# Side-chain changes in a minibinder against a WYL domain-containing protein

Target, a WYL domain-containing protein from Bacteroidota: MIALLTDAIQSQLLIEFEYDGGLRVVEPHCHGTSSKGNHVLRAYQVDGYSSTGKMGWKLYDVSKITSITVQEEKFLTLRPDYSRGDKGMVSIYHEL

Starting binder, 86 residues: QNLSPEIQKLLRALGEMAQIALELMAEVGASPEIRREYDELSRDMFEALGKAKSEAELPVIIQDFATGFVKIQRVLRKQLKALEAQ

Backbone model:
């Protein structure tokens, strides 16, 4: 999982996965560990299920991700509200 | 043009994403409907870029249209994979 997410972030490829009973398509930007010790992923959701119906920035608990696939589509790192050094993480494995 | 190197690189990347979608349409034999969707997105992109009043507006515009072309790429790649599985 760590190597898969690092590769997707570094290559700027979309990922698709099941999360809380719905398929998500996201732009993975950063992953690391939270203050609770969870492996977490900061990603911009561009398609799929959202409980609020909204696309945009999400913080995913990696332990809840299933059926993950790296996609062939690249994304741009232009989202102005993305910041390196995600404050939701005490340690970062990889970031854009 | 007096655009920053960063914006120039991003505009080239946007153009490449549009080109990939165009090449995929040719490969799958895209329907008239998806071809119209691509043409409308491309026209809207050039209009939005031409209406930008400053370089500062460009990153949001570029990101929005890149997302649109990527969605078209995903539809076309799914169609291509479905054809290859037959």
């Amino acid at each position: 999982m760590i190597a898969l997410l690092t590769d997707a972030i570094q290559s700027q490829l979309l990922i698709e996965f099941e999360y809380d009973g719905g398929l998500r398509v996201v732009e993975p930007h950063c992953h690391g560990t939270s203050s609770k010790g969870n492996h977490v992923l900061r990603a911009y959701q561009v398609d799929g299920y959202s409980s609020t119906g909204k696309m945009g920035w999400k913080l995913y608990d990696v332990s809840k991700i299933t059926s993950i696939t790296v996609q062939e589509e690249k994304f741009l790192t232009l989202r102005p509200d993305y910041s390196r050094g995600d404050k939701g993480m005490v340690s970062i494995y990889h970031e854009l | 043009q007096n655009l920053s190197p960063e914006i120039q690189k991003l505009l080239r990347a946007l153009g490449e994403m549009a080109q990939i979608a165009l090449e995929l349409m040719a490969e799958v034999g895209a329907s008239p409907e998806i071809r119209r969707e691509y043409d409308e997105l491309s026209r809207d992109m050039f209009e939005a870029l031409g209406k930008a009043k400053s370089e500062a507006e460009l990153p949001v515009i570029i990101q929005d249209f890149a997302t649109g072309f990527v969605k078209i790429q995903r539809v076309l790649r799914k169609q291509l994979k479905a054809l290859e599985a037959q």

The site centred on a target loop running from Gln71 to Arg79. Binder Leu10 and Met17 in helix 1, with Ile62, Gln63 and Ala66 in helix 3, covered its hydrophobic Phe75, Leu76 and Leu78. Further along helix 3, Arg74, Arg77 and Lys81 met the target's acidic Glu16, Glu72 and Glu73.

All structures and binding outcomes were predicted from modelled interfaces, not measured. Changes were made to the best binder so far, called the incumbent.

Design 1. Changing proline 59 to serine, isoleucine 62 to arginine and glutamine 73 to glutamate, all in helix 3, greatly weakened the modelled interaction. The binder adopted another pose, with positions 59 and 62 off target Leu78. Its new glutamate paired with target Arg79 but lay near the like-charged Glu27.

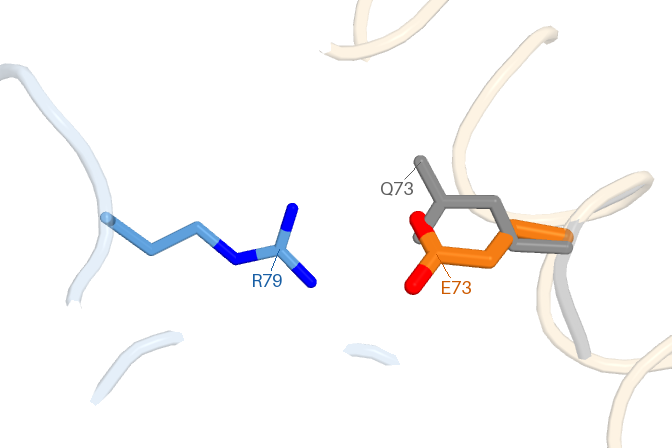
Glutamine 73 to glutamate beside target Arg79, with binders superimposed (old side chain gray, new orange, target residues blue). These views use one predicted model apiece and draw its polar contacts as dashes; the text follows the consensus of the predictions, so the two can differ.

Design 2. With leucine 10 to isoleucine, glutamine 63 to isoleucine and arginine 77 to proline, the binder markedly underperformed in silico. It could not be placed reliably. Proline may have distorted helix 3 while removing a salt bridge to target Glu73, although its effect was not isolated.

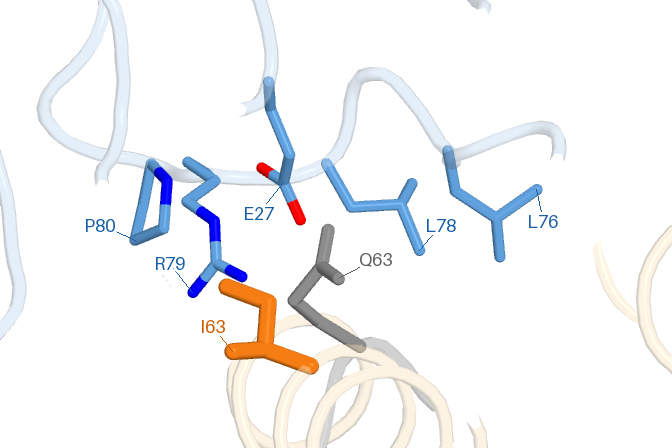
Glutamine 63 to isoleucine, overlaid on the earlier pose near target Leu76, Leu78 and Arg79.

Design 3. Changing glutamine 63 to glutamate weakened the modelled interaction. The side chain still lay against target Leu78 and Arg79 and gained a salt bridge to the latter. Repulsion from nearby target Glu27 may have outweighed that gain.

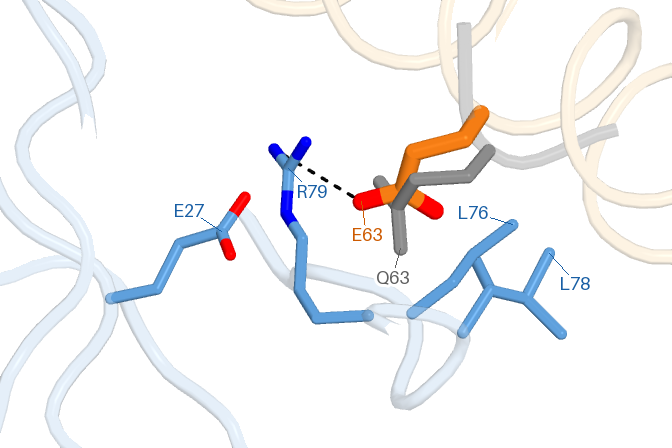
Glutamine 63 to glutamate, with target Glu27, Leu78 and Arg79.

Design 4. The binder with leucine 10 to tyrosine outperformed the incumbent in silico and replaced it. Tyrosine preserved the packing against target Leu78 and added a hydrogen bond to Thr77, while binder Met17 gained contact with target Lys74. A ring with a polar tip probably suited this mixed stretch of loop.

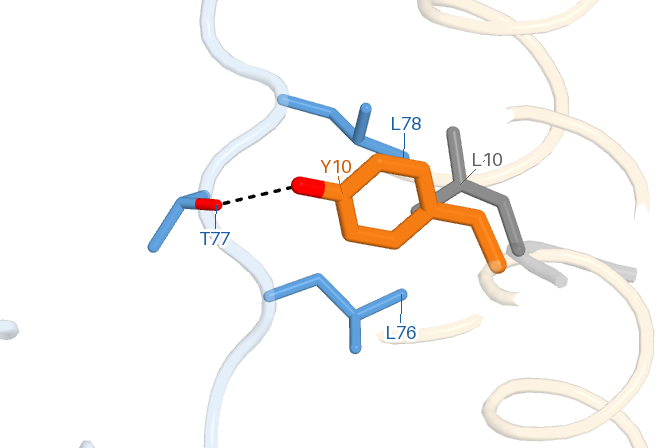
Leucine 10 to tyrosine, with target Leu76, Thr77 and Leu78.

Design 5. Changing glutamine 63 to glycine made the modelled interaction weaker. Glutamine had rested against target Leu78 and Arg79 and hydrogen-bonded to the Leu78 backbone, whereas glycine only grazed them. New contacts elsewhere, with target Val46 and Leu76, apparently did not compensate.

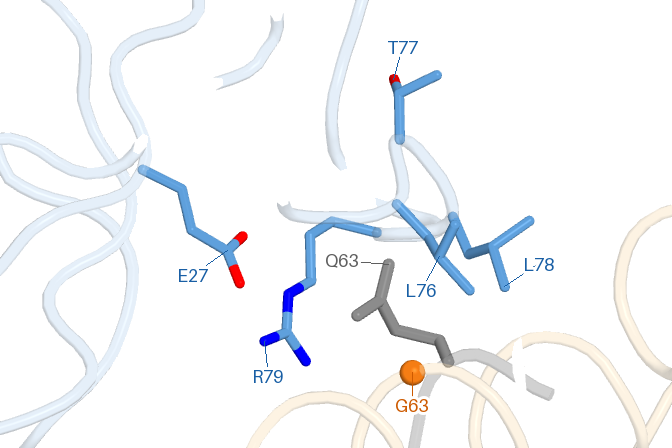
Glutamine 63 to glycine, with target Leu78 and Arg79.

Design 6. Combining glutamine 63 to methionine, valine 70 to alanine and arginine 74 to leucine gave a much weaker modelled interaction. The binder sat differently, and none of these positions held a steady contact. Losing the salt bridges from Arg74 to target Glu16 and Glu73 plausibly contributed.

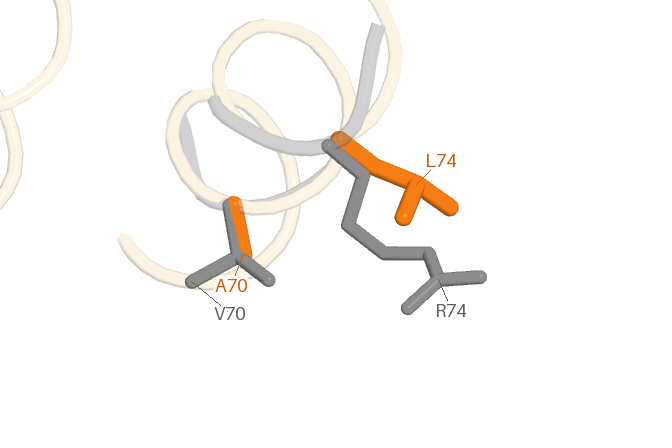
Arginine 74 to leucine and valine 70 to alanine, with binders superimposed.

Design 7. With glutamine 63 to tyrosine, the design underperformed by a wide margin in silico. Tyrosine contacted target Leu78 and Arg79 and hydrogen-bonded to their backbones. However, binder Thr67 lost its hydrogen bond to Arg79, and Met17 left target Lys74, suggesting that the bulky ring fitted at the expense of other contacts.

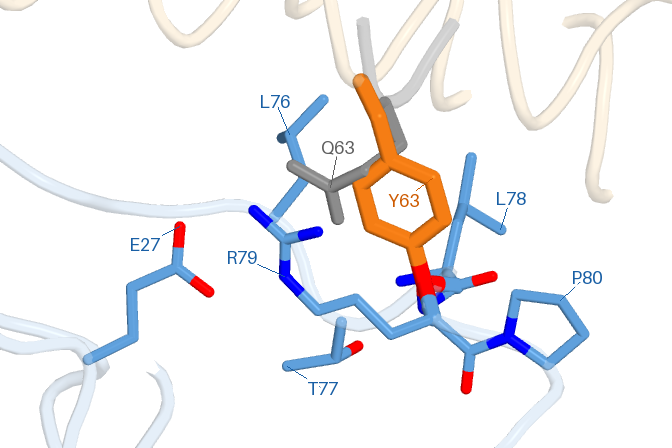
Glutamine 63 to tyrosine, with target Leu78, Arg79 and Pro80.

Design 8. Changing tyrosine 10 to isoleucine, isoleucine 62 to tyrosine and alanine 66 to valine sharply weakened the modelled interaction. The binder shifted, moving positions 10 and 62 from target Leu78 towards Pro80 and position 66 off Leu76. The larger helix 3 side chains may have crowded the original fit.

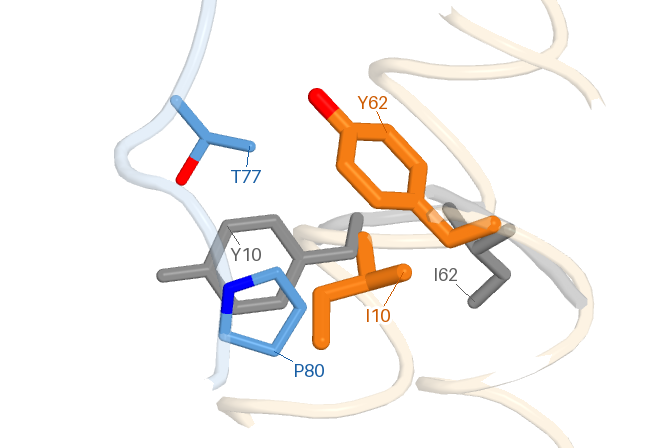
Tyrosine 10 to isoleucine and isoleucine 62 to tyrosine, superimposed near target Thr77 and Pro80.

Design 9. A binder carrying alanine 13 to valine, proline 59 to alanine and glutamine 63 to phenylalanine greatly underperformed in silico. It took another pose, with these positions disengaged. Ala13 and Pro59 had only brushed the target, so losing the glutamine's hold on target Leu78 and Arg79 was a plausible but unproven cause.

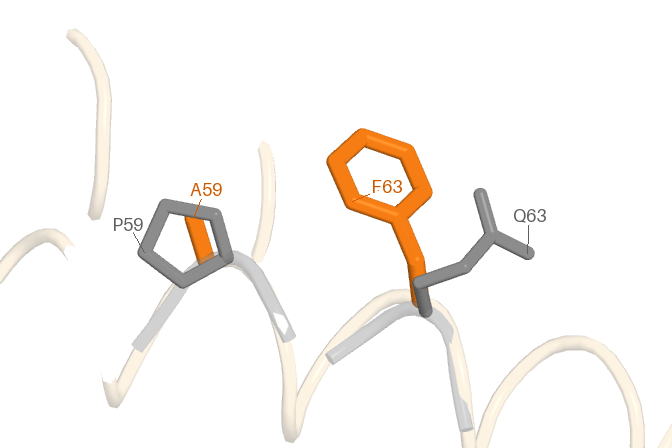
Glutamine 63 to phenylalanine and proline 59 to alanine, with binders superimposed.

Design 10. Changing methionine 17 to phenylalanine strengthened the modelled interaction, and Phe17 joined Tyr10 in the incumbent. Like methionine, the ring lay against target Lys74, Phe75 and Leu76, but its rigid, nonpolar face perhaps fitted them more closely. Binder Gln63 gained contact with target Leu76, while Tyr10 lost its hydrogen bond.

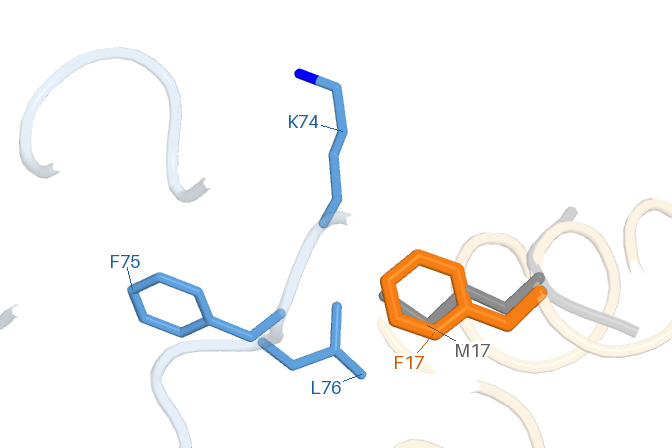
Methionine 17 to phenylalanine, with target Lys74, Phe75 and Leu76.

Design 11. Together, tyrosine 10 to leucine, glutamine 63 to aspartate and threonine 67 to aspartate left the modelled interaction far weaker. No dependable pose emerged. The set undid the favorable tyrosine and replaced a glutamine already sensitive to change, and either could have contributed.

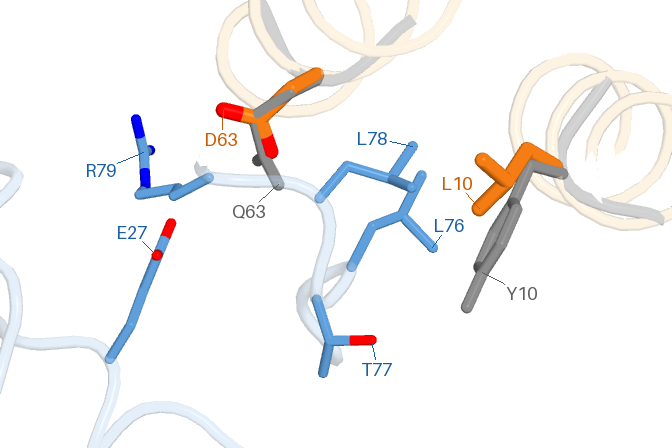
Glutamine 63 to aspartate and tyrosine 10 to leucine, overlaid on the earlier pose near target Glu27 and Leu78.

Design 12. With tyrosine 10 to lysine, phenylalanine 17 to methionine and glutamate 23 to arginine, the binder substantially underperformed in silico. Lys10 still reached target Leu78, but binder Gln63 no longer packed there, and Met17 retained only target Leu76. Arg23 made no lasting contact. Thinner coverage of the hydrophobic patch probably mattered.

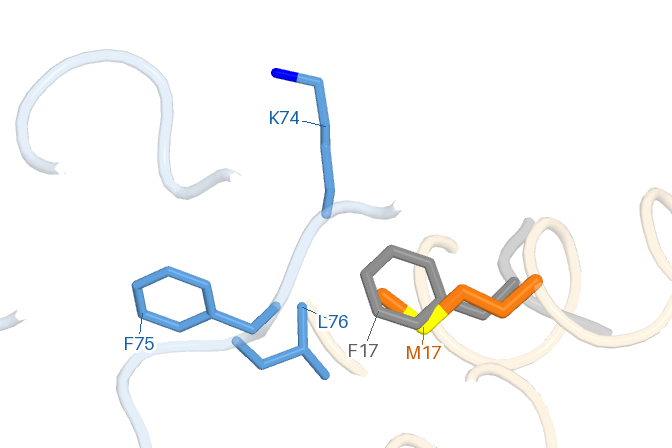
Phenylalanine 17 to methionine, with target Lys74, Phe75 and Leu76.

Design 13. Changing lysine 81 to arginine left the modelled interaction essentially unchanged, and lysine was kept. Either residue formed a salt bridge with target Glu72, suggesting that charge mattered more than shape here.

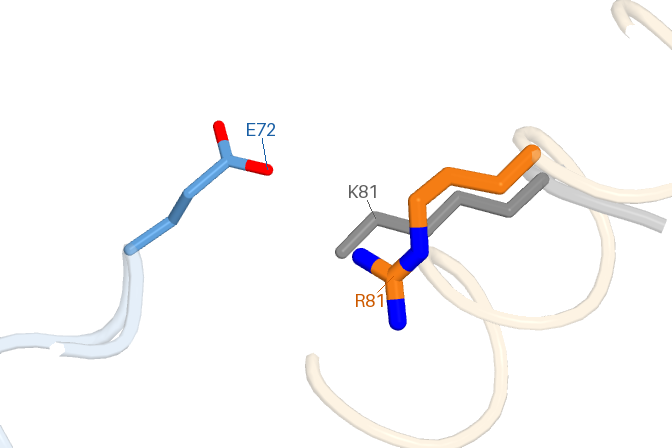
Lysine 81 to arginine, with target Glu72.

Design 14. On changing phenylalanine 17 to tyrosine, the modelled interaction became much weaker. The ring stayed on target Leu76 but lost Lys74 and Phe75. The added hydroxyl was probably hard to accommodate where nonpolar methionine and phenylalanine had fitted.

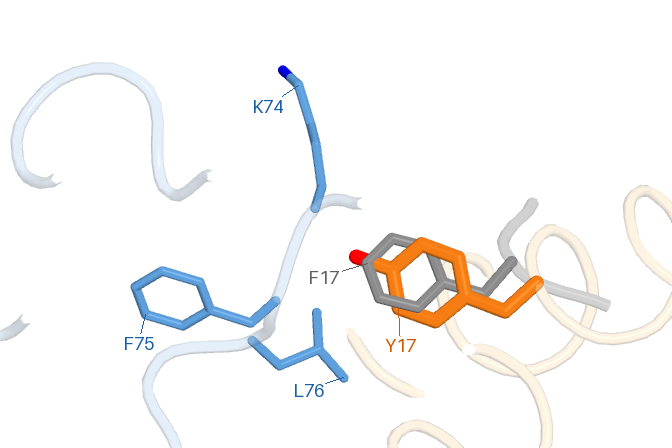
Phenylalanine 17 to tyrosine, with target Lys74, Phe75 and Leu76.

Design 15. The binder with threonine 67 to glutamine roughly matched the incumbent in silico and was not adopted. The longer side chain kept the hydrogen bond to target Arg79 and reached Val46, a gain possibly offset by binder Gln63 leaving target Leu76.

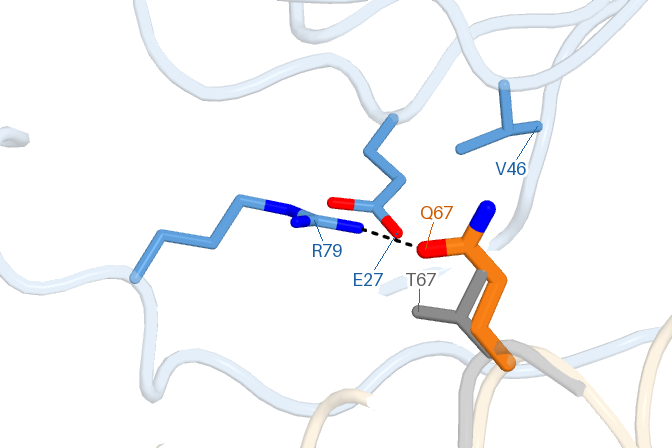
Threonine 67 to glutamine, with target Glu27, Val46 and Arg79.

Design 16. Changing isoleucine 62 to methionine, glutamine 63 to valine and arginine 74 to tyrosine severely weakened the modelled interaction. The binder's placement was uncertain. The original residues had engaged both target Leu78 and the acidic patch, so both regions may have been disturbed.

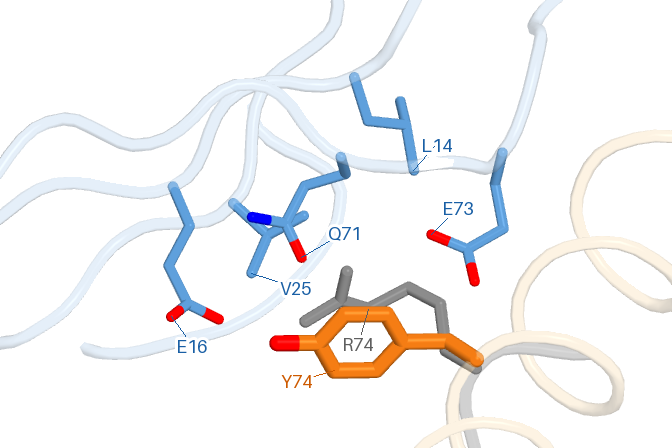
Arginine 74 to tyrosine, overlaid on the earlier pose near target Glu16, Val25 and Glu73.

Design 17. Changing threonine 67 to leucine made little difference in silico, so threonine stayed. Leucine exchanged the hydrogen bond to target Arg79 for packing against Val46, suggesting that this bond was replaceable.

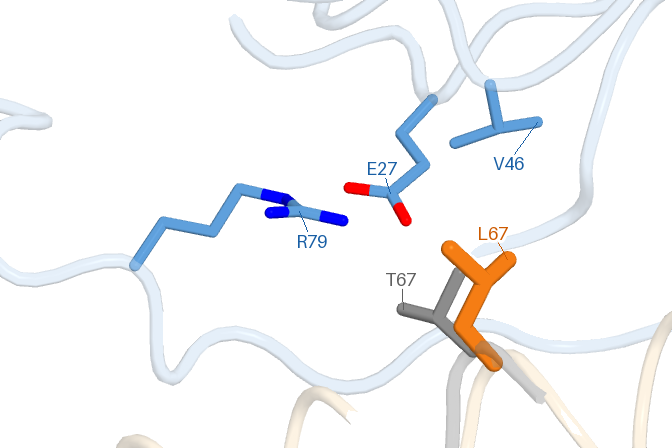
Threonine 67 to leucine, with target Glu27, Val46 and Arg79.

Design 18. The combination of tyrosine 10 to methionine, glutamine 73 to tyrosine and arginine 74 to tyrosine heavily underperformed in silico. Without a trustworthy pose, new contacts could not be assigned, although a neutral tyrosine could not reproduce the arginine's salt bridges to target Glu16 and Glu73.

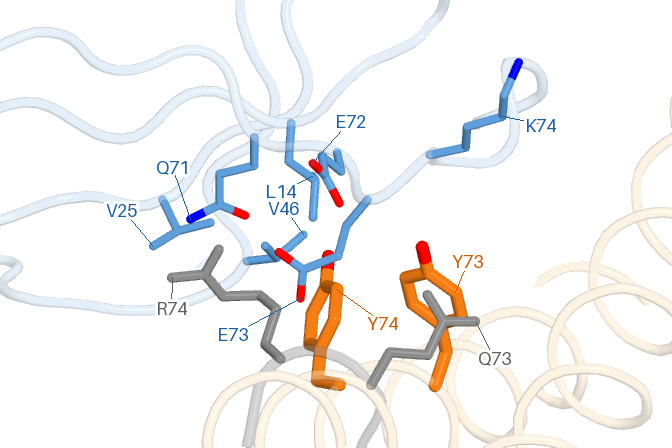
Arginine 74 to tyrosine and glutamine 73 to tyrosine, with target Val25, Gln71 and Glu73.

Design 19. With alanine 13 to lysine, threonine 67 to aspartate and glutamate 84 to arginine, the binder outperformed the incumbent in silico, and all three changes were kept. Lys13, in helix 1, settled against target Leu76, which alanine had only skimmed. Asp67 formed a salt bridge with target Arg79 despite nearby Glu27, and Arg84 made no steady contact. Binder Tyr10 also reached target Leu76 and regained its hydrogen bond to Thr77. No single change could be credited.

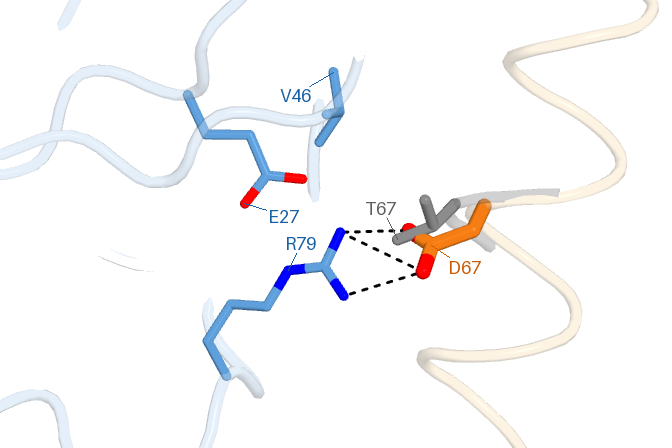
Threonine 67 to aspartate, with target Glu27, Val46 and Arg79.

Design 19 was the best overall and far outperformed the starting binder in silico, with a confidently predicted interface.

Final sequence: QNLSPEIQKYLRKLGEFAQIALELMAEVGASPEIRREYDELSRDMFEALGKAKSEAELPVIIQDFADGFVKIQRVLRKQLKALRAQ

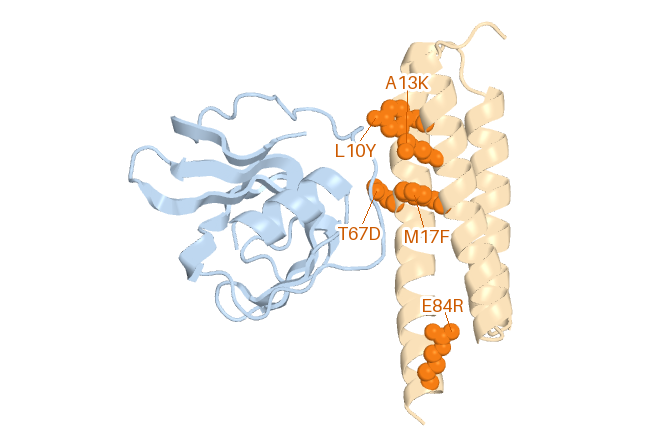
The final complex, with the target pale blue, the binder pale orange and side chains that differ from the start as orange spheres.

The predictions favored a binder that covered the loop's hydrophobic residues and complemented the charges beside them. In helix 1, this meant tyrosine at position 10, against target Thr77 and Leu78, and phenylalanine at 17, against target Lys74, Phe75 and Leu76. In helix 3, glutamine at 63 outperformed every replacement tried alone. Binder Ile62, Ala66 and Val70 supplied nonpolar packing, and Arg74 and Arg77 met the target's glutamates, although these five were changed only in combinations. Position 67 tolerated polar or nonpolar side chains, with aspartate favored alongside Lys13 and Arg84, and position 81 accepted lysine or arginine. The predictions argued against tyrosine at 17, against glycine, glutamate or tyrosine at 63 and, less directly, against extra bulk at 62 and 66 or removing the arginines facing the acidic patch.